# Side-chain edits in a minibinder against a PemK/MazF family toxin

The target is a type II toxin-antitoxin system PemK/MazF family toxin from Paenibacillaceae, or possibly one domain of it.

Target sequence: MILGGETLSSFRKQEWNQGRSFKRGEVYFVKLPPEPQIGNETSKVMHGDHRVVVLYDSTYPRKTVTVVPITSLNNKLGQPKQTLPNDLKLFKTDYNNAGTPFKGTIMNDSLIKPEQIRTISRDYLERHVGEMLPEDMTQLDLRLISVLSLENTIQKLIERRVEELSRINDKDSAREMD

Starting minibinder, 63 residues: PRRVRGEGSRRSLGALQRFLRTFASRLGEDHPDTKELARFVAEQIGLANMEPEDRALAERALR

Predicted structure:
Amino acid sequence: MILGGETLSSFRKQEWNQGRSFKRGEVYFVKLPPEPQIGNETSKVMHGDHRVVVLYDSTYPRKTVTVVPITSLNNKLGQPKQTLPNDLKLFKTDYNNAGTPFKGTIMNDSLIKPEQIRTISRDYLERHVGEMLPEDMTQLDLRLISVLSLENTIQKLIERRVEELSRINDKDSAREMD
Amino acid sequence: PRRVRGEGSRRSLGALQRFLRTFASRLGEDHPDTKELARFVAEQIGLANMEPEDRALAERALR
């Protein structure tokens, strides 16, 4: 065991970072890395200080986490930000009314931006803030189907399943006639 | 009362309406799985935010 005050403090930071388990639906503070600048254009990729929601479980020794960033609904002047079609609004009152562990997850009405999904190093995740409401996670998942263009694949699975169910019903009806 | 969550794009939630149409077409509007999907779709989109034909379908299934 390392017993020096500063050495012990450094050991606790390393242990804290390595020992964390990130669960789907948890919200953390993050410092998102900037995109490398290409030419003079301003990048639309979110960077800097944000809250993010974790999309799937990440436990050491996995060193990455997949997240979707959250931003405030209004700018610093109190004006609503322009939204994109897949953006999901989160409402502070819903979170405050739900109590722990949801209370405090957002401090203001917010937007989740599913098109900004990314994988980052777990080392960028800072303090645990709270959890997404289950109904908001469902809404996020549904928007990710659109963002990831999964509609046709899911439709094919659905058609296969409903065709199978329809065939079972027809067979049961034929037996009843006997 | 819960705020309406259907301010997003028709495209982003339009897939649920297509899934409901598929269930209704293949299994019938009275089939338990169609009714369950209609309930889920109405919960996620909000009946007021659905396309008119899909809203009518969901309303019939939920009767």
């Amino acid at each position: 065991m390392i017993l020096g005050g500063e050495t012990l403090s450094s050991f606790r930071k390393q242990e804290w970072n390595q020992g964390r388990s990130f669960k789907r639906g948890e919200v953390y503070f993050v410092k998102l890395p900037p995109e490398p600048q290409i030419g003079n254009e301003t990048s639309k990729v979110m960077h800097g200080d944000h809250r993010v929601v974790v999309l799937y479980d990440s436990t050491y020794p996995r060193k990455t986490v997949t997240v979707v960033p959250i931003t405030s609904l209004n700018n610093k002047l109190g004006q609503p930000k322009q939204t994109l079609p897949n953006d999901l609004k989160l409402f502070k009152t819903d979170y405050n009314n739900a109590g722990t562990p949801f209370k405090g997850t957002i401090m203001n009405d917010s937007l989740i931006k599913p098109e900004q999904i990314r994988t980052i190093s777990r080392d960028y995740l800072e303090r645990h803030v709270g959890e997404m409401l289950p109904e908001d996670m469902t809404q996020l998942d549904l928007r990710l189907i659109s963002v990831l263009s999964l509609e046709n694949t899911i439709q094919k699975l659905i058609e296969r399943r409903v065709e199978e169910l329809s065939r079972i019903n027809d067979k049961d009806s034929a037996r009843e006639m006997d | 009362p819960r705020r309406v969550r259907g301010e997003g794009s028709r495209r982003s939630l339009g897939a649920l309406q297509r899934f409901l149409r598929t269930f209704a077409s293949r299994l019938g509007e009275d089939h338990p799985d169609t009714k369950e999907l209609a309930r889920f779709v109405a919960e996620q989109i909000g009946l007021a935010n659905m396309e008119p034909e899909d809203r009518a379908l969901a309303e019939r299934a939920l009767r």

The site is mostly helical. The binder's first helix lies along a hydrophobic track formed by target Leu142, Ile154, Ile158, Val162 and Leu165, while its second helix meets target Thr138, Gln139 and Leu142. Its arginine-rich N-terminal loop reaches an acidic patch made of target Asp94, Glu135 and Asp136.

All structures and binding effects described here are computed predictions, not experimental measurements.

## Serine in place of Arg11, arginine in place of Gln44

This mutant ranks far lower than the starting design and is set aside. Binder Arg11 only grazes the target, whereas binder Gln44 hydrogen-bonds to target Gln139 and rests against target Leu142. The mutant cannot be placed reliably, so its contacts are unknown. Disruption at the well-connected position 44 is a plausible cause, though the edits are not separated.

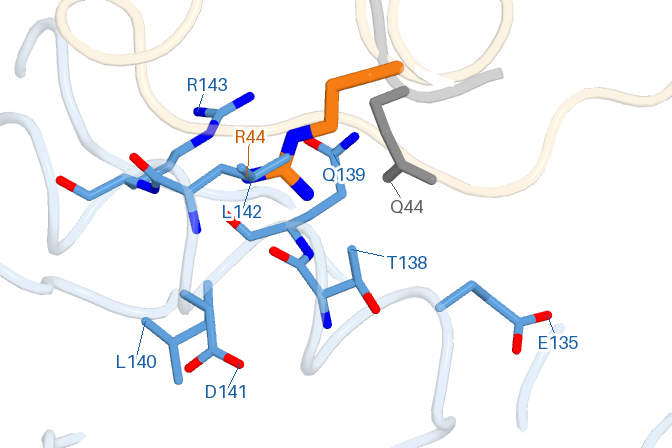
Arginine (orange) in place of binder Gln44 (gray), laid onto the earlier pose, with target residues including Gln139 and Leu142 in blue. In every panel, a dashed line is a polar contact in that particular model; the text follows the consensus of the predictions, so the two can differ.

## Asparagine in place of Arg2, valine in place of Arg5

The calculation disfavors this pair, and the starting design stays. Binder Arg2 forms a salt bridge with target Glu135, and binder Arg5 pairs with target Asp94 and Asp136. No dependable pose emerges for the mutant, but removing both positive charges probably costs attraction to the acidic patch.

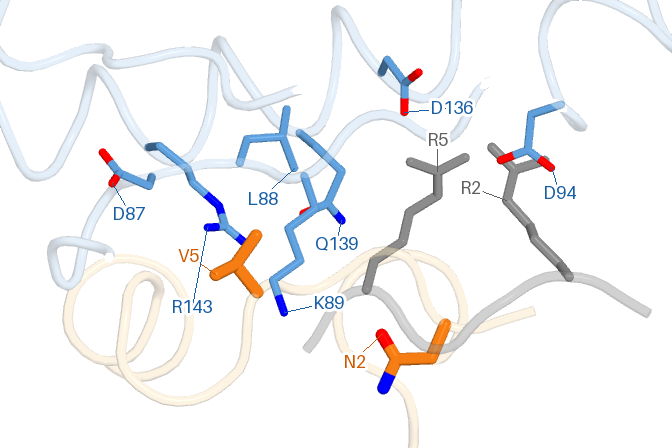
Asparagine in place of binder Arg2 and valine in place of Arg5, laid onto the earlier pose near target Asp94, Asp136 and Gln139.

## Tyrosine in place of Arg11

The ranking is essentially unchanged, and the edit is not kept. Where arginine brushes target Ser146 and Glu151, tyrosine lies against target Pro85. Binder Ser12 gains a hydrogen bond to target Arg143, while binder Arg5 and Arg18 lose hydrogen bonds, so gains and losses may cancel.

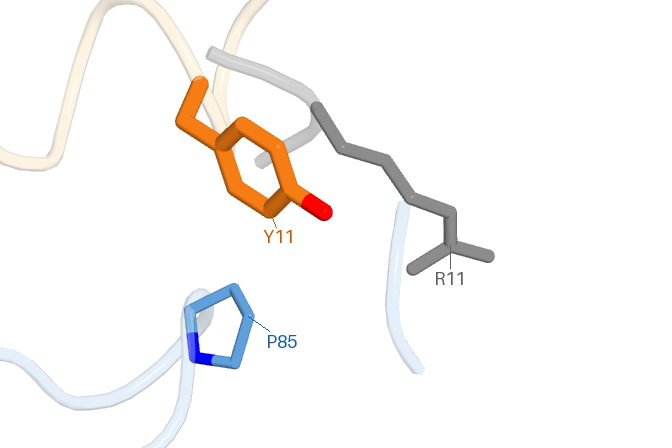
Tyrosine in place of binder Arg11 beside target Pro85, with the old binder laid onto the new pose.

## Tyrosine in place of Phe23

This edit is predicted to stabilize the complex, and the mutant becomes the best design so far. Both rings sit against target Ile158 and Val162. The hydroxyl has no evident partner, and binder Arg5 and Arg18 lose hydrogen bonds, so the contacts do not explain the gain.

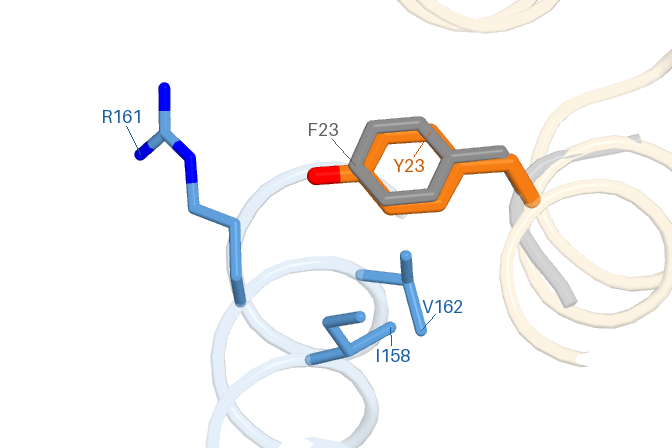
Tyrosine in place of binder Phe23, with target Ile158, Arg161 and Val162.

## Tyrosine in place of Arg26

The mutant ranks lower than the best design so far, so binder Arg26 stays. Tyrosine preserves the packing against target Val162 and the backbone hydrogen bond to target Ser166. However, a neutral ring can only lean on target Glu163, where arginine forms a salt bridge. Losing that charge pairing is the likely cost.

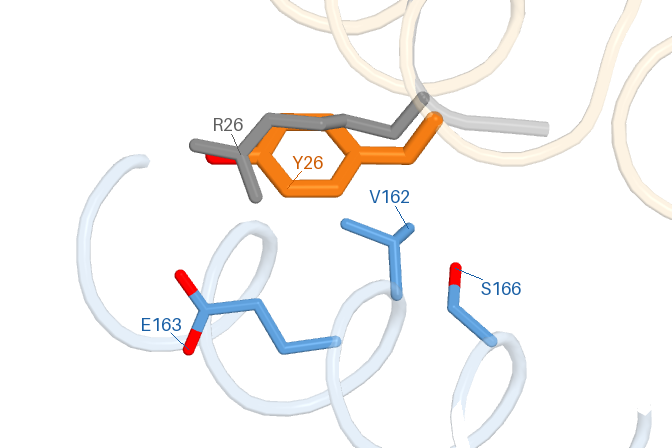
Tyrosine in place of binder Arg26, with target Val162, Glu163 and Ser166.

## Tryptophan in place of Arg26, valine in place of Leu27

Strongly disfavored by the calculation, this mutant is dropped. Its pose is too uncertain to read, leaving only the old contacts as evidence. Tryptophan cannot reproduce the salt bridge to target Glu163. Valine, shorter than leucine and less suited to a helix, may also fail to cover target Val162 and Leu165.

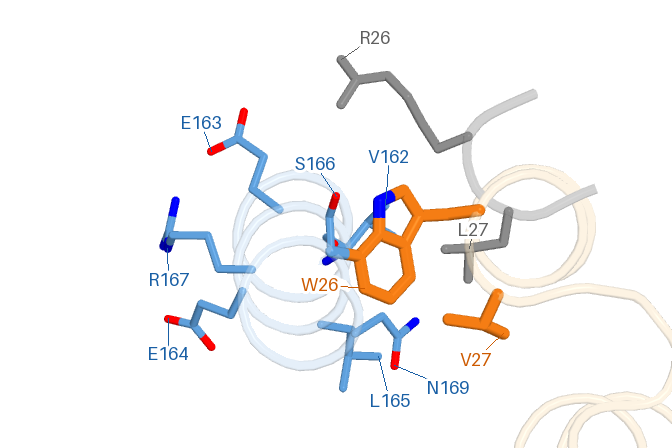
Tryptophan in place of binder Arg26 and valine in place of Leu27, near target Val162, Glu163 and Leu165.

## Alanine in place of Ser12, phenylalanine in place of Tyr23

Together these edits are predicted to destabilize the complex, and the best design so far stands. Serine packs against target Asn86, whereas alanine here only skims target Leu142, Arg143 and Ser146. Phenylalanine keeps the ring's contacts but undoes an earlier gain. That reversal could account for the drop, so alanine cannot be judged from this mutant.

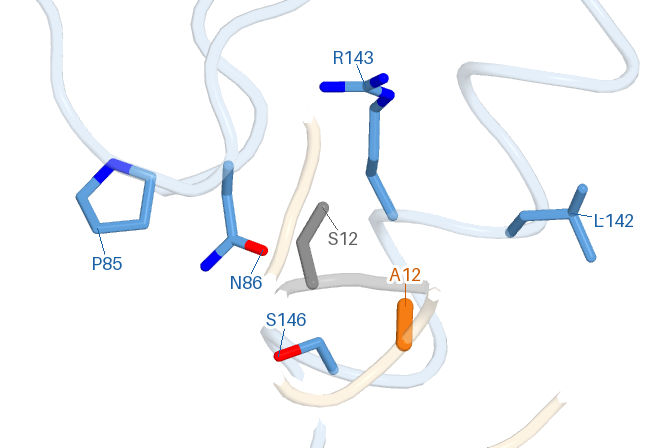
Alanine in place of binder Ser12, with target Asn86, Leu142, Arg143 and Ser146.

## Aspartate in place of Arg5, alanine in place of Ser12

This mutant ranks higher, and both edits are carried forward. Binder position 5 gives up its salt bridges, by now with target Glu135 and Asp136, and settles against target Lys89, whose positive charge may suit aspartate. Binder Ala12 touches both Asn86 and Arg143 of the target.

Meanwhile, binder Arg2 gains a salt bridge to target Asp136, and binder Arg11 meets target Pro85. The loop seems to compensate for the missing arginine, although neither edit can be credited alone.

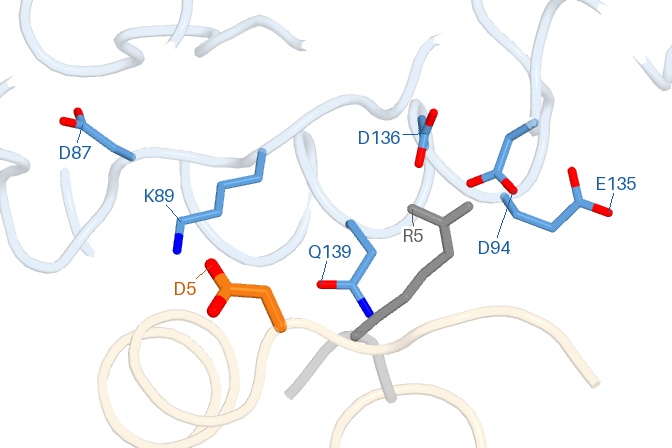
Aspartate in place of binder Arg5, with target Lys89, Asp94, Glu135 and Asp136.

## Tyrosine in place of Ala15, glutamate in place of Asp33

The calculation strongly favors this pair, making the mutant the best design so far. Alanine contacts only target Glu151, but tyrosine also reaches target Ile145 and hydrogen-bonds to the backbone of target Leu142. On the binder's second helix, aspartate hardly reaches target Leu165. Glutamate, one methylene longer, packs against it and forms a salt bridge with target Arg161. Both edits add contacts, so both may contribute.

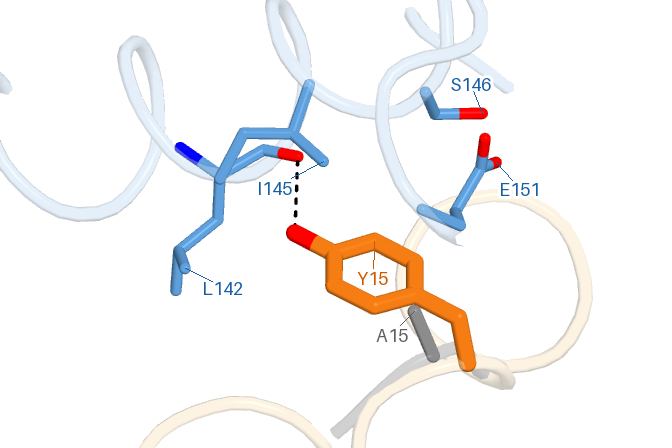
Tyrosine in place of binder Ala15, with target Leu142, Ile145, Ser146 and Glu151.

## Phenylalanine in place of Leu13, phenylalanine in place of Tyr23

The pair ranks lower and is not kept. Binder Phe13 retains leucine's contacts with target Leu142 and Arg143 and adds target Gln139. Nearby, however, binder Ser9 loses a hydrogen bond to target Arg143, and binder Ala12 leaves target Asn86. The larger ring may disturb its neighbors, but losing binder Tyr23 could also explain the result.

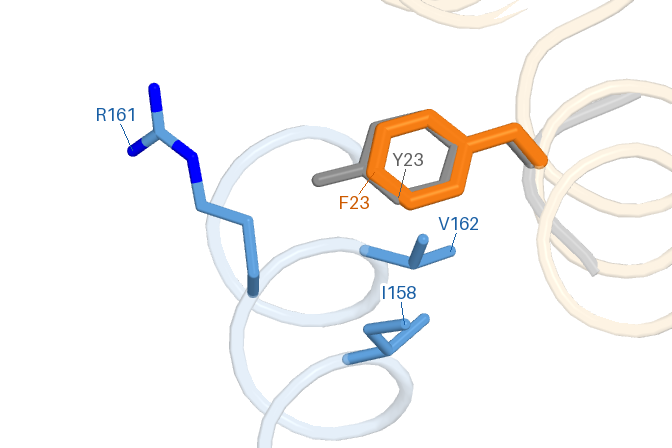
Phenylalanine in place of binder Tyr23, with target Ile158, Arg161 and Val162.

## Phenylalanine in place of Leu27, alanine in place of Gln44

These edits are predicted to destabilize the complex greatly, so neither is adopted. Binder Phe27 still covers target Val162 and Leu165 but loses target Ser166. Binder Ala44 keeps the backbone hydrogen bond to target Gln139, while giving up the side-chain bond and the packing against target Leu142. Both mutants that replace binder Gln44 fare very poorly, which suggests it matters, though each carries another edit.

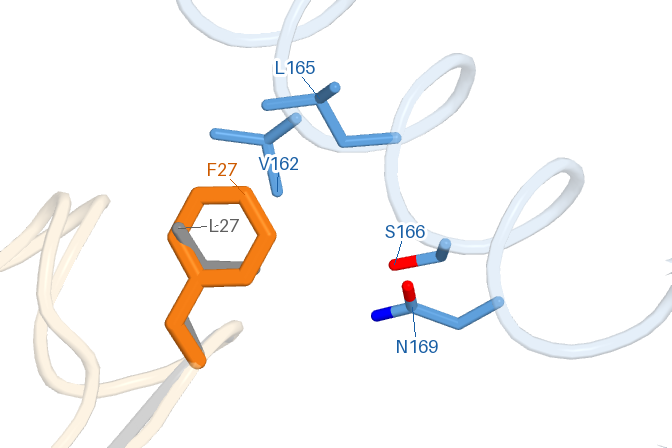
Phenylalanine in place of binder Leu27, with target Val162, Leu165 and Ser166.

## Glutamate in place of Tyr15, tryptophan in place of Leu16

This mutant ranks far below the best design so far and is discarded. Binder Glu15 loses tyrosine's hydrogen bond to target Leu142 and its contact with target Ile145. It also sets a negative charge against target Glu151, which probably repels it. Binder Trp16 touches target Leu142 as leucine does, finding no new partner for its bulk.

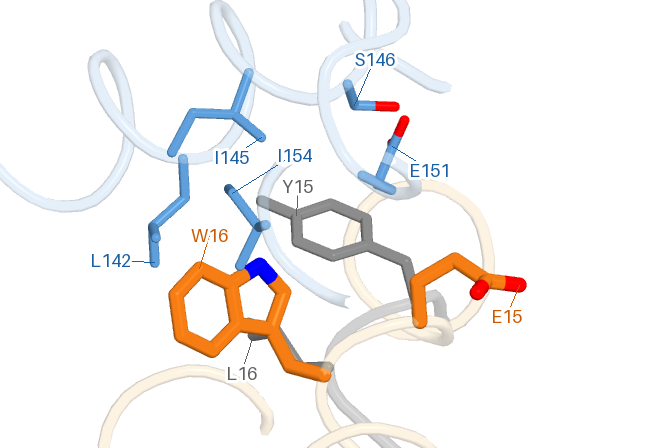
Glutamate in place of binder Tyr15 and tryptophan in place of Leu16, near target Leu142, Ile145 and Glu151.

## Lysine in place of Gly8, valine in place of Leu16

The calculation disfavors this combination, and it is left behind. Glycine makes only slight contact with target Pro85, while lysine hydrogen-bonds to target Thr83. The shorter valine, however, nearly loses touch with target Leu142, and binder Arg11 and Ala12 also shed contacts. The new polar bond apparently does not repay the lost packing.

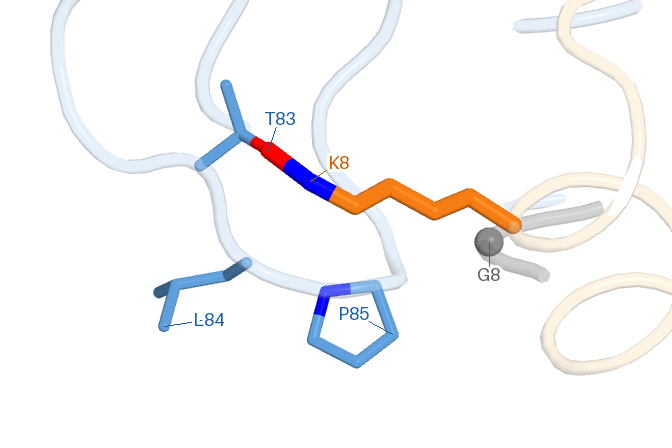
Lysine in place of binder Gly8, with target Thr83, Leu84 and Pro85.

## Leucine in place of Tyr15

A large destabilization is predicted for this single edit, so tyrosine stays. Leucine still packs against target Ile145 and Glu151, but its side chain cannot hydrogen-bond to the backbone of target Leu142. Binder Ala12, Arg18 and Thr22 lose contacts too. This mutant isolates position 15 and suggests that hydrophobic packing alone is insufficient there: tyrosine's ring and hydroxyl may help seat the whole helix.

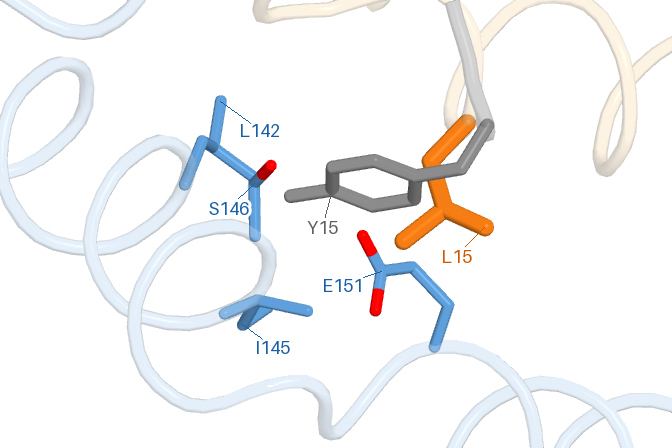
Leucine in place of binder Tyr15, with target Leu142, Ile145 and Glu151.

## Histidine in place of Arg2, tyrosine in place of Ser9

The mutant ranks lower, and neither edit is kept. Histidine touches target Phe91 and hydrogen-bonds to target Asp94, but lacks arginine's salt bridges to target Asp94 and Asp136. Tyrosine merely grazes target Arg143, to which serine hydrogen-bonds. Neighboring contacts rearrange, with binder Arg3 taking over target Asp136, seemingly without making up the difference.

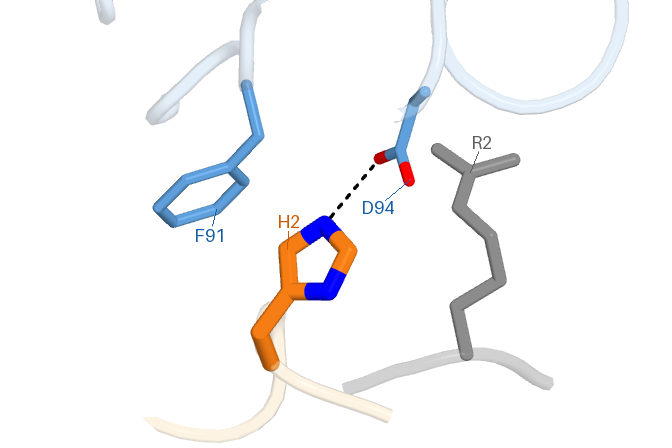
Histidine in place of binder Arg2 near target Phe91 and Asp94, with the old binder laid onto the new pose.

## The best design overall

Final sequence: PRRVDGEGSRRALGYLQRFLRTYASRLGEDHPETKELARFVAEQIGLANMEPEDRALAERALR

This binder carries aspartate in place of Arg5, alanine in place of Ser12, tyrosine in place of both Ala15 and Phe23, and glutamate in place of Asp33. It ranks far higher than the start, and its interface is predicted with confidence.

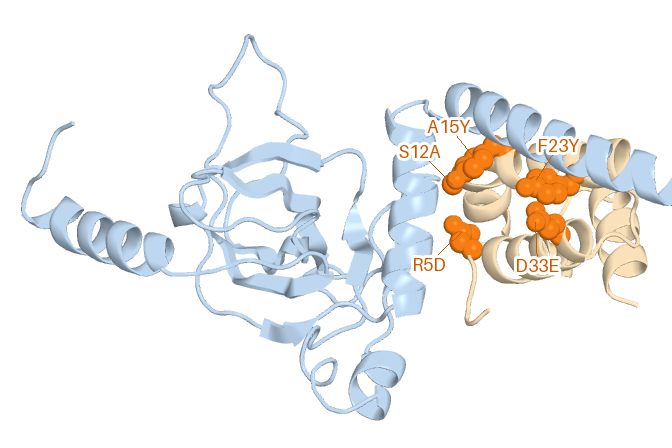
The whole final complex, with the target pale blue, the binder pale orange and side chains that differ from the start as orange spheres.

## What this target wants from a binder

The predictions favor a helix that covers the target's hydrophobic track with binder Leu13, Leu16, Phe19 and Leu27, supported by Phe40. Single edits give the clearest preferences: tyrosine at binder position 15, reaching the backbone of target Leu142; tyrosine over phenylalanine at 23; and arginine over tyrosine at 26, although its salt bridge is absent from the final model.

Paired edits give less certain support for the polar contacts. They favor binder Arg2 at the acidic patch, Ser9 beside target Arg143, Glu33 opposite target Arg161, and Gln44 against target Gln139. Binder Asp5 and Ala12 are favored together, while position 11 tolerates tyrosine.

On the binder, the calculation disfavors leucine at 15 and, within paired edits, an acid at 15, replacement of Gln44, loss of the charge at 2, and swapping the interface leucines for valine or bulky rings.